Designing a minibinder against MraZ

The target is MraZ, a transcriptional regulator from Eubacteriales. Its site is largely helical, with neighboring strands and loops, and mixes hydrophobic and charged side chains.

Target sequence: MSGELPYSIDQKGRMSFPQRFRDIIGERFMLTRGANHRLVAYSEEKWQSLVDKISAMHPGREKEMLTHMYVKGANPVETDKLGRILVPQALREYAGLIKDVYVVGAIDVAEIWDKSTYEDYTQSIDTEALYAAMAALE

Starting binder, 70 residues: SPSESRKIVIEALRVILNEGGENKEILRRKVDEVKKKAKSKEIVRLIDKYVEMYKNGKVEELMDLLVKLI

Computed backbone of the complex, before any changes:
């Protein structure tokens, strides 16, 4: 998945979700928190893989933090006949989703961002460092 | 399968997330042990960046990086 696609969310939390991304992650997927006040959309298969890896970690502070951040707040979502999803209120409040949003393809996951939050994030020096770090792992 | 560099970076993130709230000397020592395994200056600089990110309160970004790598 790739691209930065502009959408809007209504006051009830309903928004269109790109067909191109639904072709990859499915019409049913898991939505949870990500860093920097983003939401992350996982296919059911990718979600189960993540949960399995966290579950296999030794008990400790890192497992507790990952479970709290990613697992406890996760919600299944399903697209309607018009290709829309309902973003749960707790997740909308976390990400500050009010009106203008981006849906961003991030290889094997999709992300949902408030437009202003995303634009501020992409101008960050830490964003450049993160991308350089990921490239260095290959 | 994960490269050796990927394994070293995963180890560093786990050390930082587990020990970052503890004694600064313990964190420094454990991070130094991981850095000795790094085969490049780029990986050492990356680990140092992650320690800096933790000190600046960017714990959730470090968690996102770990989740992406595991």
């Amino acid at each position: 998945m790739s691209g930065e696609l502009p959408y809007s969310i209504d006051q009830k939390g309903r928004m269109s979700f790109p067909q191109r991304f639904r072709d990859i992650i499915g019409e049913r997927f898991m939505l949870t928190r990500g860093a920097n006040h983003r939401l992350v959309a996982y296919s059911e298969e990718k979600w189960q893989s993540l949960v399995d890896k966290i579950s296999a970690m030794h008990p400790g502070r890192e497992k507790e933090m990952l479970t709290h951040m990613y697992v406890k707040g996760a919600n299944p979502v399903e697209t309607d006949k018009l290709g829309r999803i309902l973003v749960p209120q707790a997740l909308r409040e976390y990400a500050g989703l009010i009106k203008d949003v981006y849906v961003v393809g991030a290889i094997d996951v999709a992300e949902i961002w408030d437009k202003s939050t995303y634009e501020d994030y992409t101008q960050s020096i830490d964003t450049e460092a993160l991308y350089a770090a990921m490239a260095a792992l290959e | 399968s994960p490269s050796e560099s990927r394994k070293i970076v995963i180890e560093a993130l786990r050390v930082i997330l587990n020990e970052g709230g503890e004694n600064k000397e313990i964190l420094r020592r454990k991070v130094d042990e991981v850095k000795k395994k790094a085969k490049s200056k780029e990986i050492v600089r990356l680990i140092d960046k992650y320690v800096e990110m933790y000190k600046n309160g960017k714990v959730e970004e470090l968690m996102d990086l770990l989740v992406k790598l595991i």

All the complexes here are modeled, so every binding outcome is predicted rather than measured. Each round mutates the running best, which is replaced only when a variant beats it.

1. Is predicted binding better after G21→H, Y50→F and L65→I, or not? Better, yes. The binder's loop residue H21 hydrogen-bonds to target R61, which glycine only grazed. F50 in helix 3 meets target M134, and I65 in helix 4 settles against target L130 and M134, which leucine hardly reached. Closer hydrophobic contact and the new bond may both contribute. All three mutations carry forward.

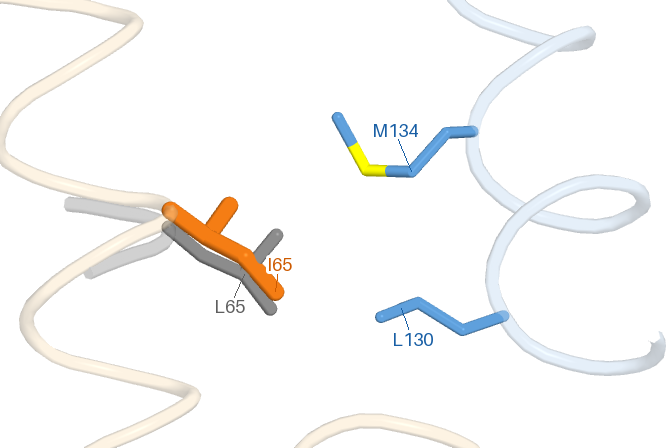
L65→I beside target L130 and M134, with the old side chain gray, the new one orange and target residues blue. These views use one predicted model apiece and draw its polar contacts as dashes; only those that persist from model to model count as bonds in the text.

2. Rate E42→M with E60→D: predicted to help, hurt, or be neutral? Roughly neutral. Binder position 42, in helix 3, has no lasting target contact either way. In helix 4, D60 keeps the charge and still rests against target A35 and M69, so a shorter acid seems tolerable. Neither mutation is kept.

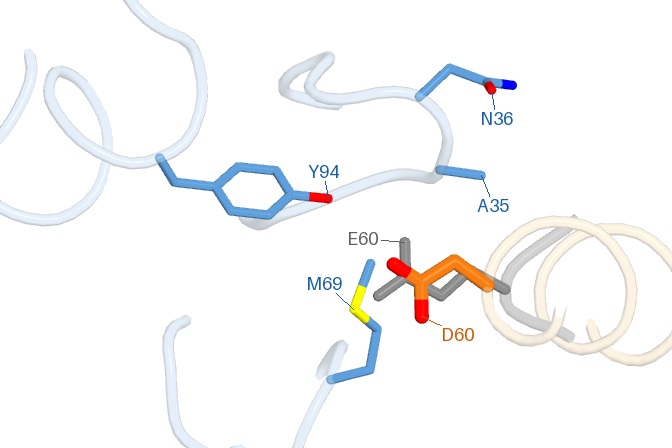
E60→D with target A35, N36, M69 and Y94.

3. What is the expected binding outcome of L17→N, N18→D and M53→N? Probably greatly diminished binding, with no reliable complex modeled. The binder's L17 and M53 lay against target M65 and L130, hydrophobic partners ill suited to asparagine. Its N18 hydrogen-bonded to target E62, which aspartate could repel. Any of these may be responsible.

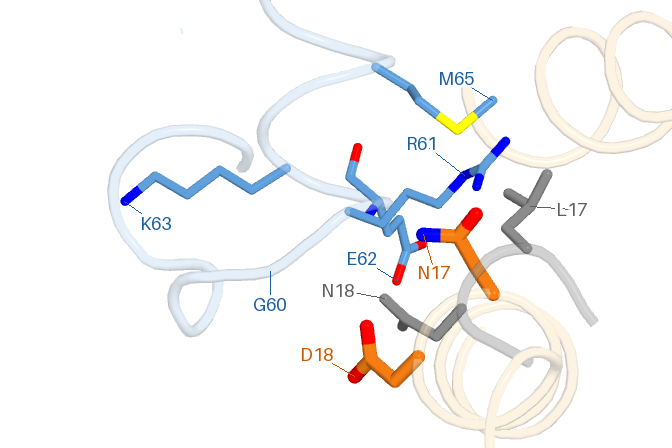
L17→N and N18→D with target G60, R61, E62, K63 and M65.

4. Assuming the L46→I, M63→W and V67→M variant were built, would it beat the running best at binding? Probably not; it is predicted to fall short. Binder I46 trades target M134 and L137 for A133. In helix 4, W63 loses target Y70 and reaches E62, while M67 leaves target L50 for K53, I54 and L66. Helix 1 loses contacts with target E62 and M65, suggesting that the added bulk displaces it.

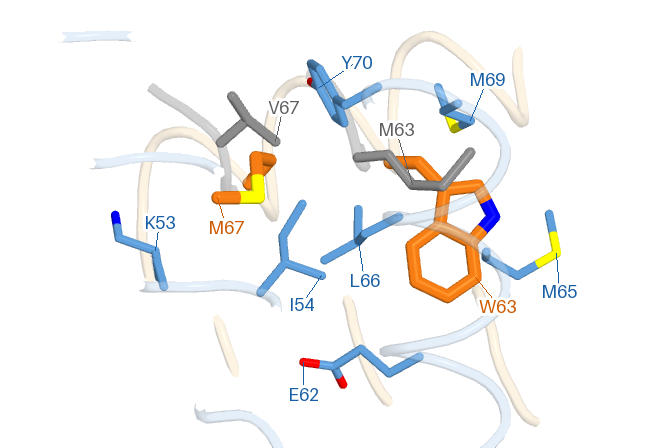
M63→W and V67→M among target K53, I54, E62, M65, L66, M69 and Y70.

5. Assess whether L46→Y with L66→P damages predicted binding. It does, severely, and the binder finds no convincing placement. Its L46 sat against target M134 and L137, and its L66 against target E62. Tyrosine may crowd the first spot, and proline, lacking a backbone NH, may disrupt helix 4.

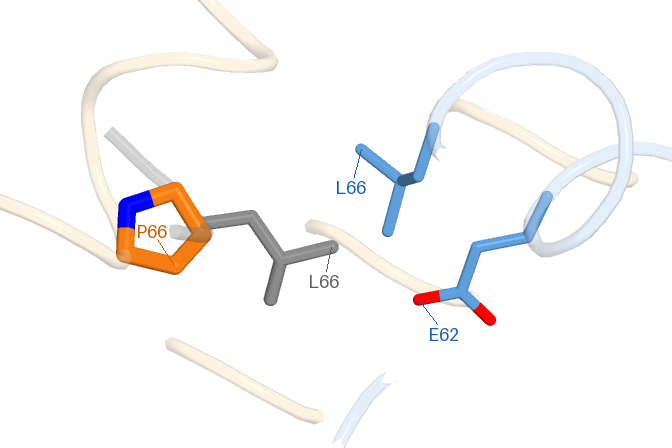
L66→P near target E62 and L66, with the variant laid onto the earlier design's pose.

6. Does the R45→K variant outperform the running best in predicted binding? No, they perform about alike. This helix 3 position stays positive and makes no persistent target contact with either side chain. The binder keeps R45.

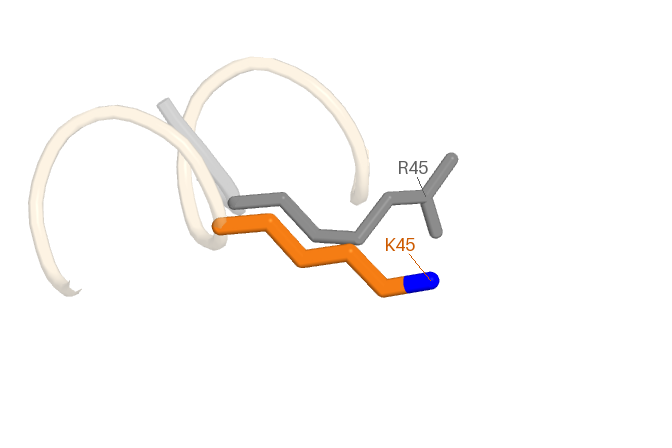
R45→K, with no target residue close enough to draw.

7. Is modeled binding better after N18→G and D64→N, or not? It's worse. The binder's G18 gives up the hydrogen bonds to target E62. Its D64, in helix 4, formed a salt bridge with target R38 and hydrogen bonds to Y70 and the A35 backbone; neutral N64 merely leans on A35. Either loss could explain the decline.

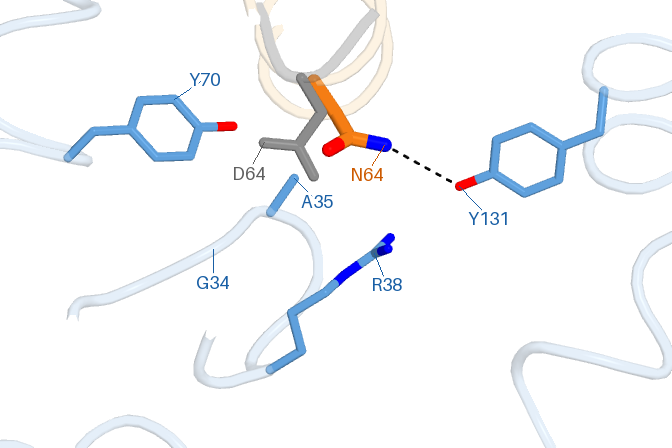
D64→N with target G34, A35, R38, Y70 and Y131.

8. Rate R14→Q, E60→Q and V67→R: do they help, hurt, or leave predicted binding alone? They hurt badly, and no dependable complex emerges. The binder's R14 paired with target E62, and its E60 touched A35 and M69. Its V67 nestled against target L50 and Y70, where a long, charged arginine is a plausible but unproven culprit.

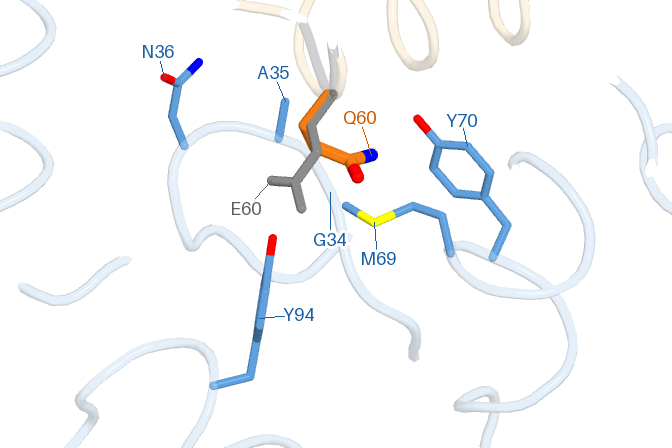
E60→Q near target A35, N36, M69 and Y70, with the variant laid onto the earlier design's pose.

9. What is the expected binding outcome of R14→S? Probably improved binding. In helix 1, the binder exchanges a salt bridge with target E62 for a hydrogen bond, and its L46 loses touch with target M134. These contacts don't explain the gain, though a compact polar residue may fit more easily beside the glutamate. S14 carries forward.

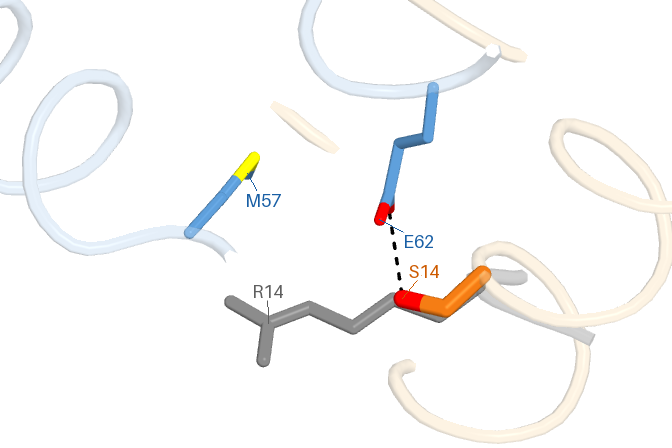
R14→S beside target M57 and E62.

10. If the N18→E, E61→M and D64→Y variant were built, would it beat the running best at binding? Probably not; it is modeled as weaker. Binder E18 retains hydrogen bonds to the target backbone but puts its negative charge near E62. Binder M61 abandons a hydrogen bond to target N36 for contact with L130. Binder Y64 bonds to target E111, but the salt bridge with R38 is gone. The new contacts apparently fail to compensate.

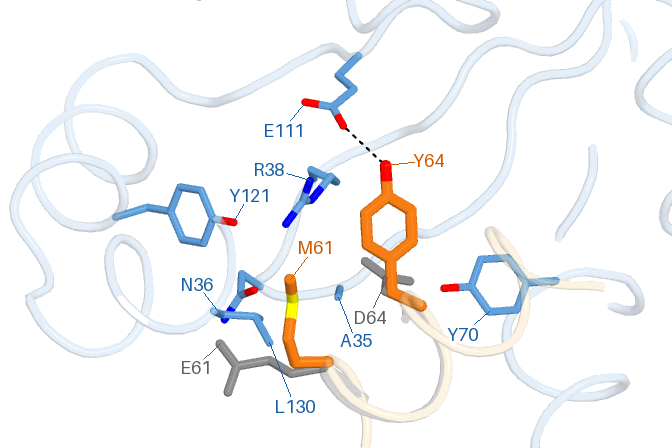
D64→Y and E61→M with target A35, N36, R38, Y70, E111 and L130.

11. Assess whether S14→M damages predicted binding. It does; binding suffers greatly. Methionine lies against target M57 and E62 but cannot replace serine's hydrogen bond, and the binder's N18 loses its bonds to E62 too. Since the long arginine was workable here, lost polarity seems a likelier cause than size alone.

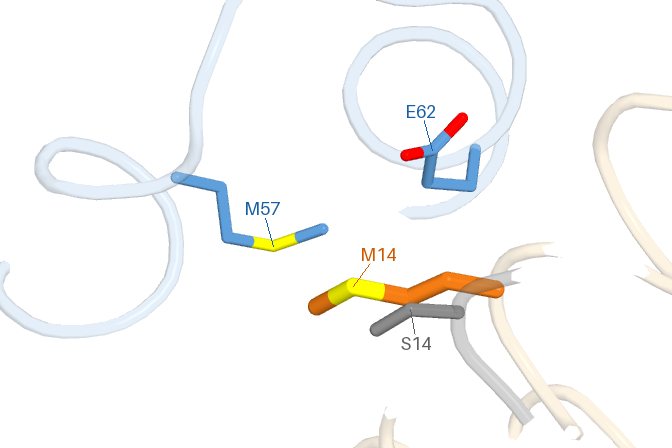
S14→M beside target M57 and E62.

12. Does the E61→T variant outperform the running best in modeled binding? No, it underperforms by a wide margin. Binder T61 still hydrogen-bonds to target N36 but no longer rests against it, and binder D64 loses a hydrogen bond to target Y70. Glutamate's reach or charge may help seat helix 4, though the contact changes look small for such a drop.

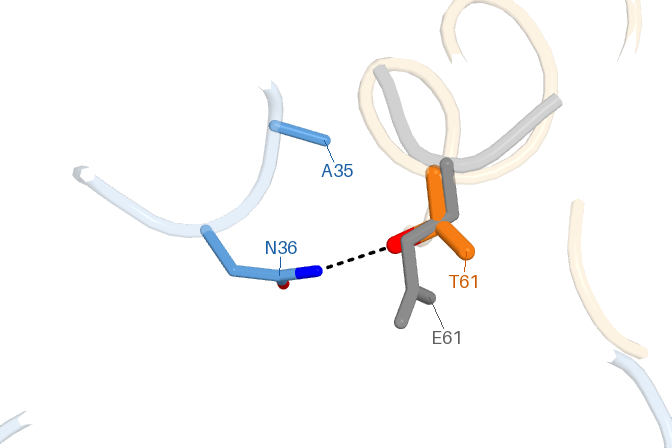
E61→T beside target A35 and N36.

13. Is predicted binding better after S14→E, E61→A and K68→L, or not? It's far worse. Binder E14 confronts target E62 with a like charge, and binder A61 cannot bond to target N36. In helix 4, L68 keeps lysine's contact with target M134 and removes a positive charge near R38, but any benefit is hidden in the combination.

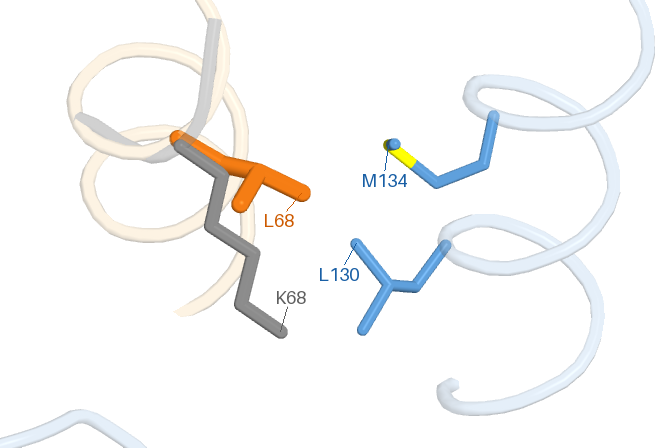
K68→L beside target L130 and M134.

14. Rate E60→N with E61→K: predicted to help, hurt, or be neutral? It hurts a great deal. Binder N60 still touches target A35 and M69, but K61 bonds to target Y121 instead of N36, and binder M63 slips off target Y70. Removing both acids may unseat helix 4, consistent with round 12.

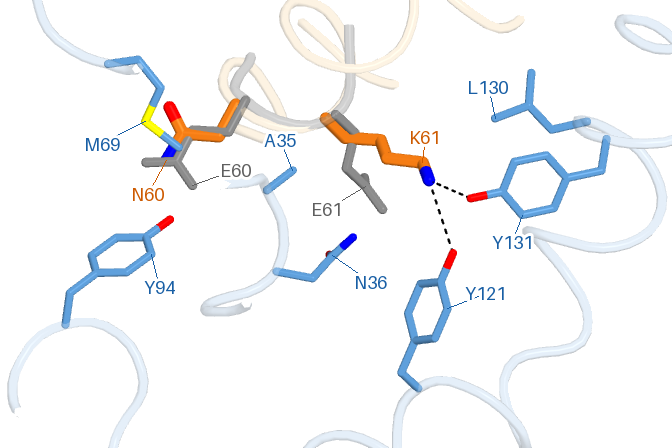
E60→N and E61→K with target A35, N36, M69 and Y121.

15. What is the expected binding outcome of S5→D with L66→V? Probably improved binding. Binder position 5, in helix 1, only brushes target L137 before and after. Binder V66 draws back from target E62, and N18 loses its bond to that side chain. The contacts offer no clear reason for the gain. Both mutations carry forward.

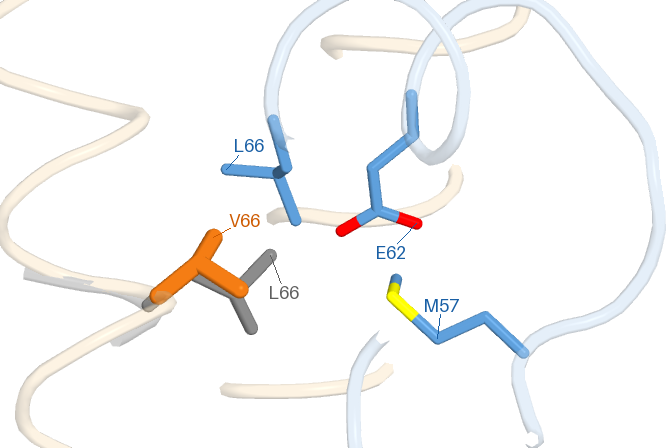
L66→V near target M57, E62 and L66.

16. Assuming the R6→V and D64→Y variant were built, would it beat the running best at binding? Probably not; it is predicted to fall far short. Binder V6 gains contact with target L137 as V9 loses it. Binder Y64 again reaches target E111 while forfeiting the R38 salt bridge and the bonds to A35 and Y70. The echo of round 10 points toward position 64, without isolating it.

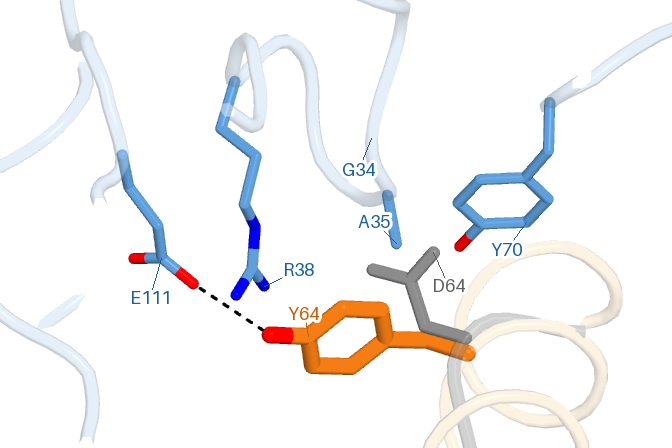
D64→Y with target G34, A35, R38, Y70 and E111.

17. Assess whether E60→W with D64→W damages predicted binding. It does, heavily, leaving no trustworthy model of the complex. Both binder acids sat against target A35, where two large rings probably lack room, and tryptophan cannot form D64's salt bridge with target R38.

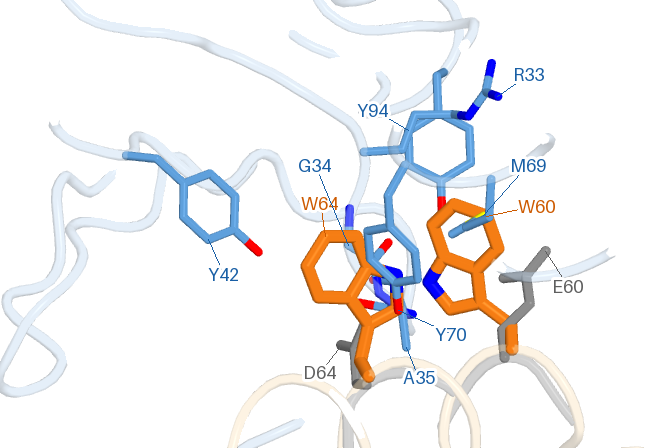
E60→W and D64→W near target G34, A35, M69 and Y70, with the variant laid onto the earlier design's pose.

The best design overall comes from round 15 and carries S5→D, R14→S, G21→H, Y50→F, L65→I and L66→V. It is predicted to bind far better than the start, with a confidently modeled interface.

Final sequence: SPSEDRKIVIEALSVILNEGHENKEILRRKVDEVKKKAKSKEIVRLIDKFVEMYKNGKVEELMDIVVKLI

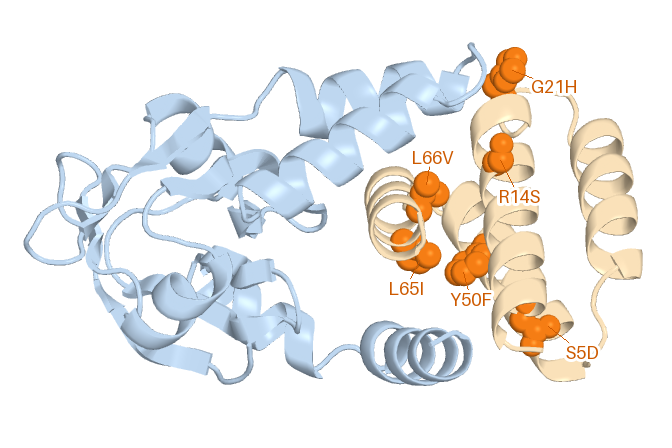
The final complex, with the target pale blue, the binder pale orange and side chains that differ from the start as orange spheres.

The predictions favor a binder whose helix 4 combines polar anchors with moderately sized hydrophobic residues. Its E61 bonds to target N36, and its D64 to target A35, R38 and Y70. Its M63 and V67 cover the patch formed by target L50, M65, L66, M69 and Y70, while L46, I65 and L69 cover target L130, A133, M134 and L137. Around target R61 and E62, the models prefer hydrogen-bonding partners: the binder's small S14, along with N18 and H21, with hydrophobic L17 beside target M65.

The clearest things to avoid are methionine at binder position 14 and threonine at 61, each predicted to be very costly alone. Combined mutations also argue, less directly, against replacing D64, placing acids opposite target E62, adding bulk or charge at binder positions 63 and 67, and putting proline in helix 4.